Antibody mutations at the surface of a bacterial NIPSNAP domain-containing protein

The antibody Fv covers a surface of a bacterial NIPSNAP domain-containing protein built around an exposed strand, where charged side chains lie beside a valine. A hydrophobic patch of methionine and leucine flanks it on one side, and a serine-rich turn on the other.

Target sequence: MRQYQLRNYYFSSSSAAADYLLRWRLHVDSLKIFNVETHGFFSASKEPNRVVALVSYPSGANPDDVIGAYMKSEEFKADMSGFDMLQMERVETLLLTPDTNSPLY

Starting antibody: VH: EVQLVQSGPEVKKPGASIKVSCRASGYTLSQYRMTWVRQAPGQGLEWMGWILKLLYLENSAQKFQGRVTMTTDTSTSTAYMEVRSLRSDDTAVYYCARMDRTRGGGIEDDYWGQGTLVTVSS VL: DIVMTQSPLSLPVTLGQPASISCRSSRGLVDEDGYISLNWFQQRPGQSPRRLIHNVSNRDSGVPDRFSGSGSRTDFTLKISRVEAEDVGVYYCMQDLKHIYTFGQGTKVEIK

Predicted complex (target, then binder):
Amino acid sequence: MRQYQLRNYYFSSSSAAADYLLRWRLHVDSLKIFNVETHGFFSASKEPNRVVALVSYPSGANPDDVIGAYMKSEEFKADMSGFDMLQMERVETLLLTPDTNSPLY
Amino acid sequence: EVQLVQSGPEVKKPGASIKVSCRASGYTLSQYRMTWVRQAPGQGLEWMGWILKLLYLENSAQKFQGRVTMTTDTSTSTAYMEVRSLRSDDTAVYYCARMDRTRGGGIEDDYWGQGTLVTVSS
Amino acid sequence: DIVMTQSPLSLPVTLGQPASISCRSSRGLVDEDGYISLNWFQQRPGQSPRRLIHNVSNRDSGVPDRFSGSGSRTDFTLKISRVEAEDVGVYYCMQDLKHIYTFGQGTKVEIK
């Protein structure tokens, strides 16, 4: 059973958040190289500085190690070309265990 | 509840280094900026720098660049700040703080350690 | 670098009376979204600092409504409508417009 994670990205500006949301189109493919699946990426209603993503990892993977390796990768660097990383204020995460009756499992 | 607990006071000689620890509980340390601020006796607050471990980001005041190192150990939920080549004017109380910036949305509080007195004297 | 200048540096006050602290920045603190990166901190004697106000006028959790902030562009004010004994301490303005933080010199509030 895959491990799911809700990821909340908070940015210093609404333009940085909007730019990051567009780059998630690229992250969908680049994350797959690291066996991370994207189930959705969203703007947050009435919170223009926030981007939300739902991802999953293989059973037994360590999400922090996988994301750490991803962030050092050439694929991530290419996705983020020209992006000012200092605009990212924080990332809040919540690991999720899908219920057996959930549409995602 | 968020708590930040710092290492105890220390006395150092000029030229030595000091590594102050800040143990975080109640949240995931790597996901938030950890800020370091110092206060010399009878003086105001002075920002030293911050680290955001999850994103491999940090920044520091120009006067500290080159002799301050900020690190985290996620396995012990502990942040560290090291000052090398200590001078007598580095005598201060050193604070760790999670000063969540609200411009990113959501968070309207800050959390501070109790402070660590570092005395540099010959 | 952005310089933050407070006045007065020492403010003796009478219990129950208002107090006012000024802070001036060397440049505007407004970002592209209209957020103004000006904060106020309180440090009671022997204690760690705590933030009172962010975005010029927004009180943090648990901050009494006798504290209010105002200002624009480069000129900011912290007001205490009726000073209480627990308000003794040093007050700092702080800017975090970019990723470099700067405190003012501090204003020591004490009961006369």

Numbering is sequential along each chain. Initially, heavy-chain CDR1 and CDR3 meet the target strand E89–T93, heavy-chain CDR2 covers the patch around target M71 and M85, and light-chain CDR1 reaches target S13–S15. All structures and outcomes are computed rather than measured, reflecting how a structure predictor rates each variant's interface.

1. Heavy-chain Y32K/R101H/G106D with light-chain D33L comes out far behind the starting antibody in the prediction. The original side chains provide a salt bridge to target E89 and hydrogen bonds to target E92 and S14. Losing these may be costly, but the variant cannot be placed reliably, so its contacts are unknown.

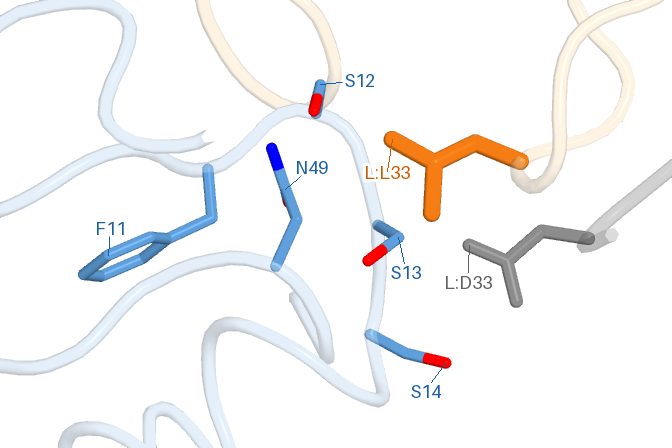
Light-chain D33L near target S12, S13 and S14, with the old side chain gray, the new one orange and target residues blue. These views use one predicted model apiece and draw its polar contacts as dashes; the text follows the consensus of the predictions, so the two can differ.

2. Heavy-chain Y56G/L57I/G105S/I107P is about level with the starting antibody, still the current lead. Heavy-chain I57 preserves the leucine's packing against target M85 and L86, while positions 56 and 107 lose their contacts. Heavy-chain S105 exchanges a backbone hydrogen bond to target R90 for contact with target Y10 and E47, so gains may offset losses.

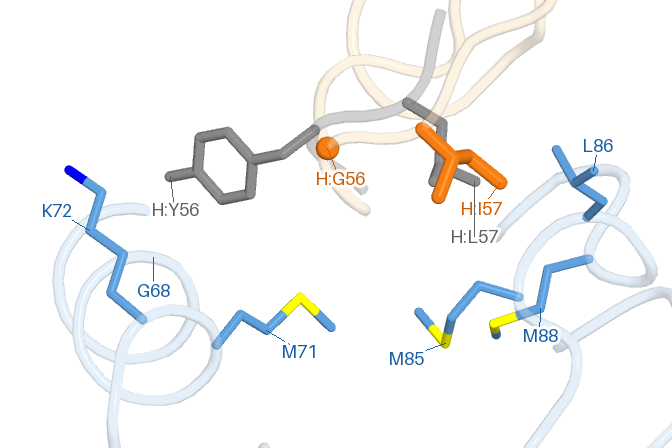
Heavy-chain Y56G/L57I beside target M71, K72, M85 and L86.

3. With heavy-chain L55Y and light-chain D33G, the variant falls far behind. No dependable complex is modelled. Tyrosine may be too bulky for the leucine's place among target M71, M88 and V91, and glycine lacks the carboxylate that bonds to target S14; either could be responsible.

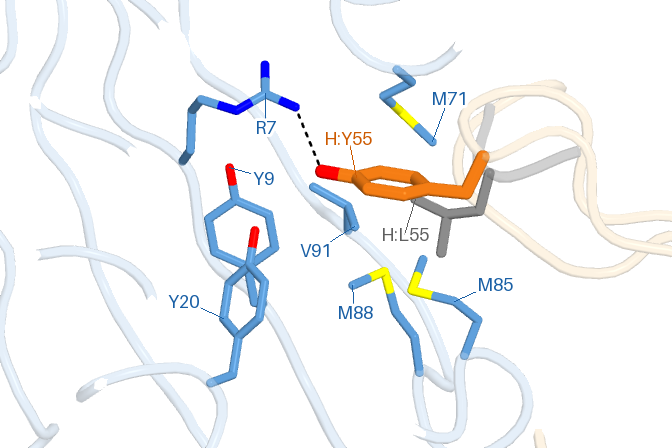
Heavy-chain L55Y among target M71, M88 and V91.

4. Heavy-chain G105Y/I107W with light-chain E32N/D33S comes out behind. Both heavy-chain positions let go of target R90, with the new tyrosine lying against target K46 and E47, although heavy-chain D100 now pairs with that arginine. Light-chain S33 takes over target S13 and S15 from position 32 but loses the aspartate's bonds to target S14. That loss may contribute, as may repulsion between heavy-chain D100 and target E89.

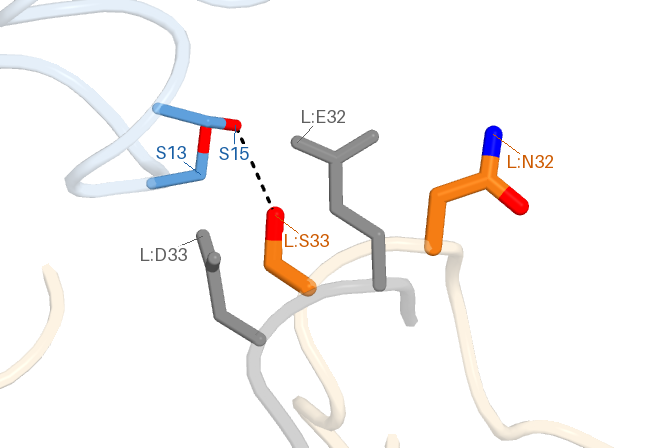
Light-chain E32N/D33S near target S13 and S15, with the old antibody laid onto the new pose.

5. Heavy-chain G104F/G106Q comes out ahead in the prediction and becomes the current lead. Where the CDR3 glycines only graze the target, phenylalanine now rests on target P48 and N49, and glutamine lies against target Y10 and hydrogen-bonds to target E47 and N49. Heavy-chain E108 also gains a salt bridge to target R90. These additions apparently outweigh losses that include the bridge from heavy-chain R33 to target E89.

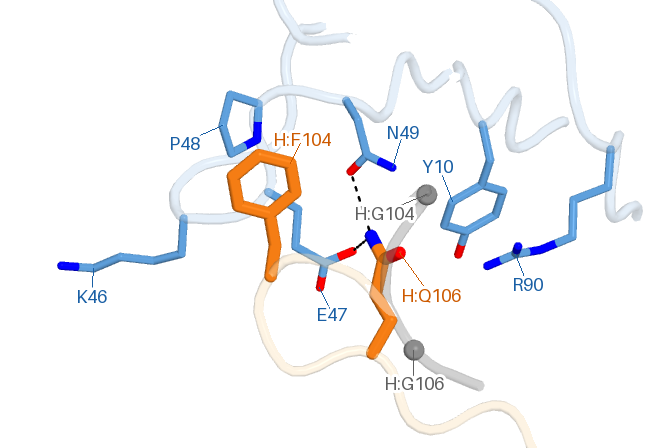
Heavy-chain G104F/G106Q beside target Y10, E47, P48 and N49, with the old antibody laid onto the new pose.

6. The prediction puts heavy-chain L57G/F104V far behind the current lead. Glycine removes the side chain covering target M85, and valine has less reach than the ring on target P48 and N49. Reduced hydrophobic contact is a plausible cause, though the modelled placement is too uncertain to confirm it.

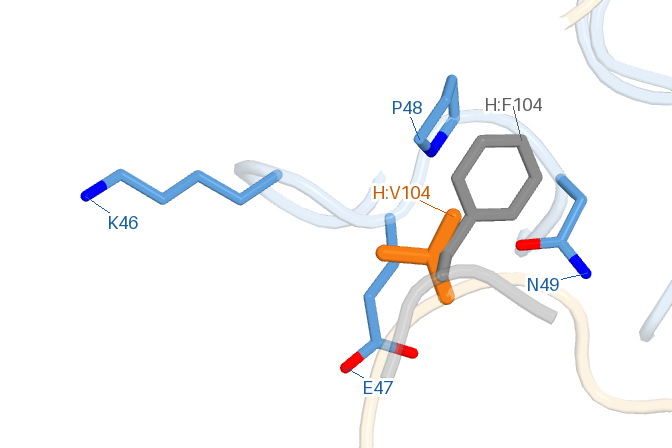
Heavy-chain F104V near target P48 and N49.

7. Heavy-chain Q31E moves ahead and is carried forward. The glutamate keeps the backbone pairing with target V91 and the hydrogen bond to target T93, adding packing against target E92 and T93 and a bond to the latter's backbone. A carboxylate is a good acceptor for a backbone amide, which may explain the gain despite the acidic neighbor.

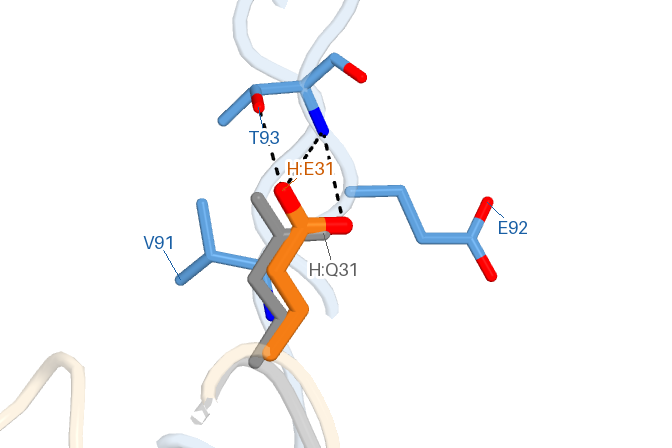
Heavy-chain Q31E alongside target V91, E92 and T93.

8. Heavy-chain E31K/Y32F/R103I/F104L ends up far behind. Lysine loses the glutamate's hydrogen bonds along the strand, and phenylalanine, lacking a hydroxyl, loses the bond to target E92. Isoleucine touches target S12 without bonding to its backbone, while leucine keeps target N49 but not P48. The cost cannot be assigned to one mutation.

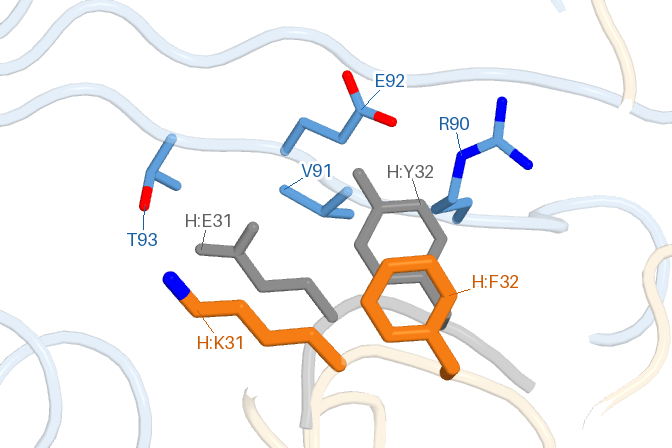
Heavy-chain E31K/Y32F along target R90–T93.

9. For heavy-chain L54M/Y56I/R101K/Q106E, the predicted result is far behind the current lead. Methionine adds contact with target T93 and lysine keeps the salt bridge to target E89, but isoleucine abandons target G68 and M71. Heavy-chain E106 disengages, plausibly repelled by target E47, to which glutamine can donate a hydrogen bond. The bridge from heavy-chain E108 to target R90 also disappears.

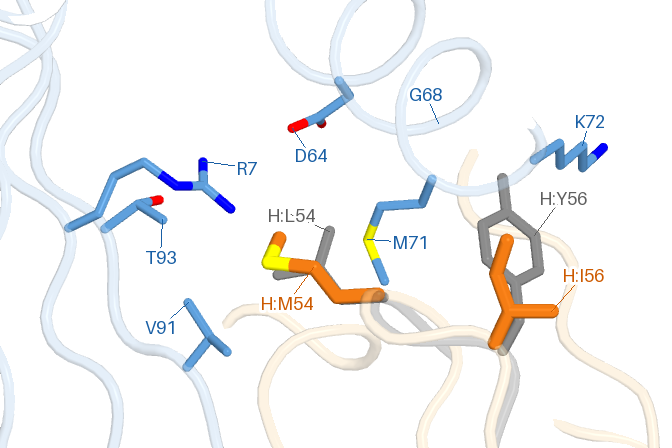
Heavy-chain L54M/Y56I near target M71, K72, V91 and T93.

10. On its own, heavy-chain F104L comes out far behind. Leucine still touches target P48 and N49, but heavy-chain Q106 loses its packing against target Y10 and its bond to target E47, and heavy-chain R103 releases target S12. New salt bridges to target E89 and R90 do not compensate. The aromatic ring may help position the surrounding loop.

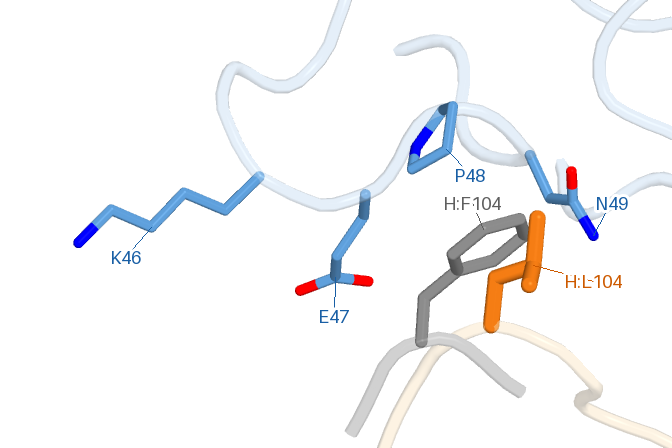
Heavy-chain F104L beside target E47, P48 and N49.

11. Heavy-chain L54M/L57I/M99I/R101K comes out ahead, becoming the current lead. Heavy-chain M54 spans target V91 and T93, heavy-chain I57 retains target M85, and position 99 still makes no lasting contact. Lysine lies against target E89, whose salt bridge passes to heavy-chain R33. No mutation can be credited alone, but the presence of L54M/R101K here suggests that Y56I or Q106E accounts for the setback in variant 9.

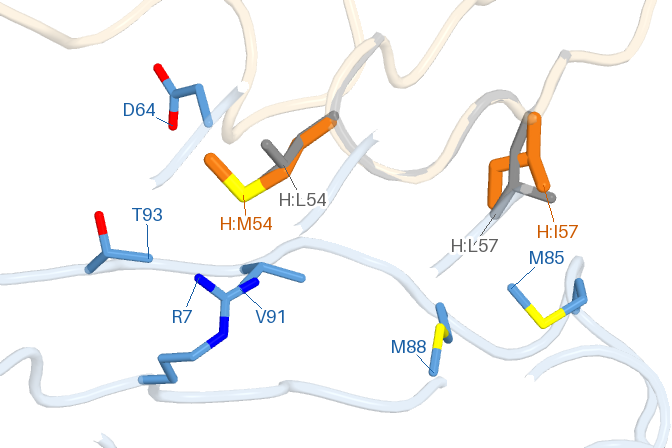
Heavy-chain L54M/L57I near target M85, V91 and T93.

12. Heavy-chain E31Q/M54L/F104G/Q106G, restoring the starting residues at these positions, drops far behind. The glycines give up target Y10 and the E47–N49 loop, while glutamine and leucine reduce contact with target T93. This agrees with the earlier gains at these sites without separating their contributions.

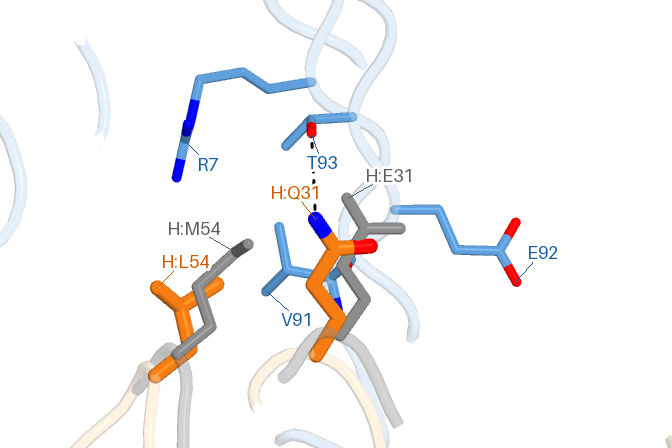
Heavy-chain E31Q/M54L beside target V91, E92 and T93.

13. The single mutation heavy-chain L52R leaves the variant far behind in the prediction. Arginine keeps contact with target R90 and adds a bond to the backbone of target E89. However, heavy-chain R33 loses its bond to target M88 and its packing against target E89, and heavy-chain M54 leaves target T93. A long cationic side chain here may crowd or repel heavy-chain R33.

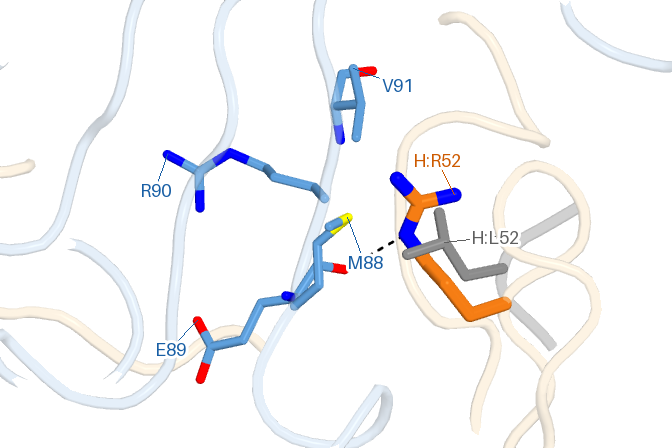
Heavy-chain L52R near target M88, E89 and R90.

14. Heavy-chain Y32E/N59L falls behind the current lead. Glutamate still touches target R90, but puts a negative charge beside target E92, where tyrosine forms a hydrogen bond. Repulsion is a likely contributor, and heavy-chain R33 also loses its bridge to target E89. Heavy-chain position 59 gives up only a glancing contact with target L86.

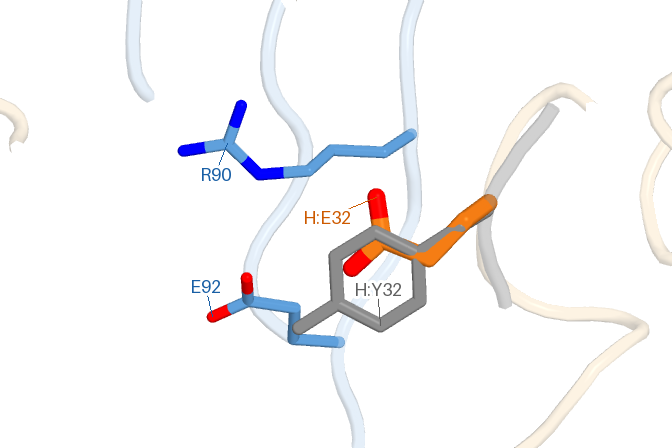
Heavy-chain Y32E beside target R90 and E92.

15. Combining heavy-chain E31Q/R33N with light-chain D31E/D33G puts the variant far behind. Its placement on the target is unresolved. Asparagine lacks the reach and charge with which arginine engages target E89 and the backbone of target L86 and M88, and glycine cannot reproduce the aspartate's bonds to target S14. Both losses may matter.

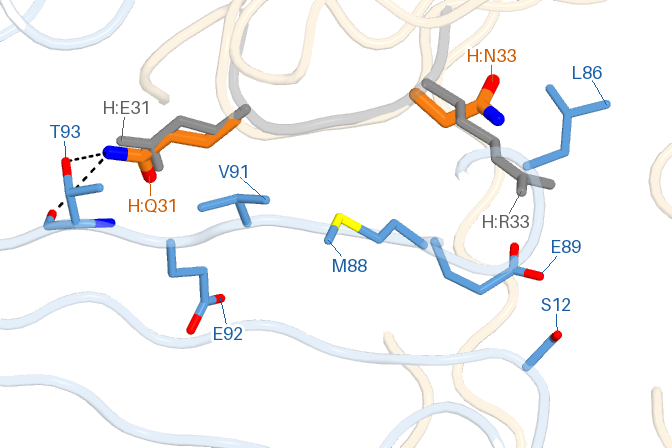
Heavy-chain E31Q/R33N near target L86, M88, E89 and T93.

16. Heavy-chain Y56F/R103Y comes out behind. Phenylalanine retains target G68, M71 and K72, and tyrosine keeps the bond to the backbone of target S12, so the local contacts do not explain the result. The cost may be indirect, since light-chain E32 and D33 both lose some contact with target S14.

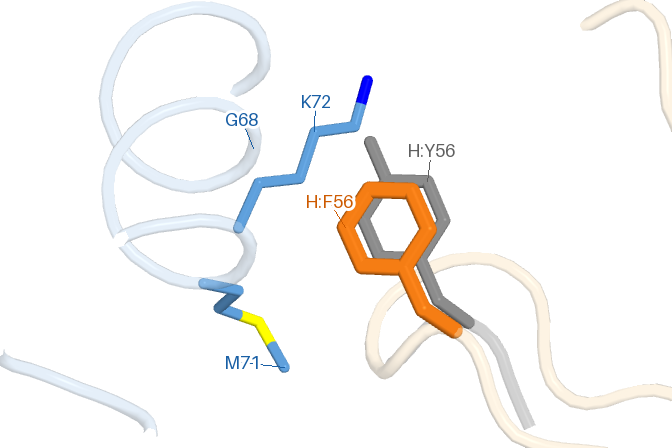
Heavy-chain Y56F against target G68, M71 and K72.

17. Heavy-chain I107K is roughly level in the prediction and is not carried forward. Neither side chain engages the target consistently, which probably explains why a charge is tolerated here.

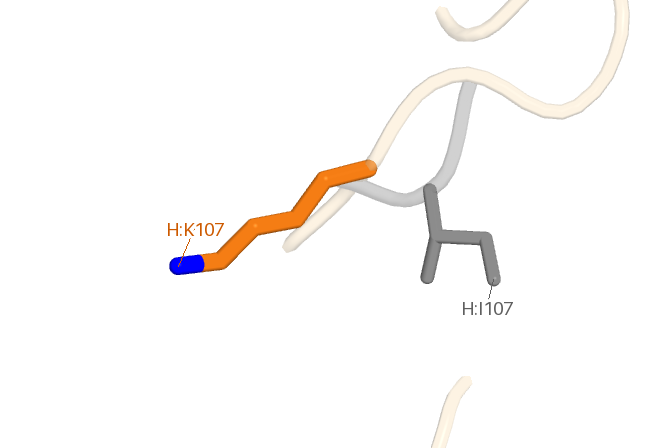
Heavy-chain I107K, with no target residue near enough to be drawn.

The best design overall is variant 11, which accumulates heavy-chain Q31E/L54M/L57I/M99I/R101K/G104F/G106Q and keeps the original light chain. It comes out far ahead of the starting antibody in the prediction, with a confidently modelled interface.

Final antibody: VH: EVQLVQSGPEVKKPGASIKVSCRASGYTLSEYRMTWVRQAPGQGLEWMGWILKMLYIENSAQKFQGRVTMTTDTSTSTAYMEVRSLRSDDTAVYYCARIDKTRFGQIEDDYWGQGTLVTVSS VL: DIVMTQSPLSLPVTLGQPASISCRSSRGLVDEDGYISLNWFQQRPGQSPRRLIHNVSNRDSGVPDRFSGSGSRTDFTLKISRVEAEDVGVYYCMQDLKHIYTFGQGTKVEIK

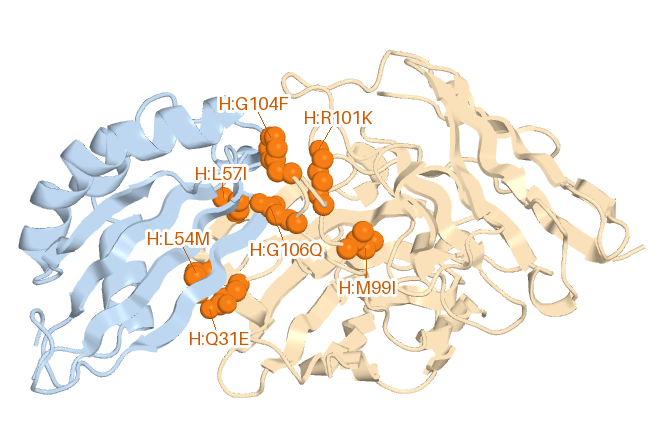
The final complex, with the target pale blue, the antibody pale orange and side chains that differ from the start as orange spheres.

Along the target strand, the predictions favor hydrogen-bonding partners: glutamate at heavy-chain 31 for target T93, tyrosine at heavy-chain 32 for target E92, and arginine at heavy-chain 33 for target E89 and the nearby backbone. At the target's E47–N49 loop, they favor phenylalanine at heavy-chain 104 with a neutral amide at heavy-chain 106. Of these preferences, only those at heavy-chain 31 and 104 rest on single mutations.

Over the hydrophobic patch and adjoining strand, the favored design presents nonpolar or aromatic side chains at heavy-chain 50, 52 and 54–57. Light-chain E32 and D33 supply acceptors for the target serines, and every variant replacing light-chain D33 falls behind, though always with other mutations. Heavy-chain 107 appears permissive. The predictions argue directly against arginine at heavy-chain 52 and leucine at heavy-chain 104, and more tentatively against acidic residues at heavy-chain 32 and 106, which face target glutamates.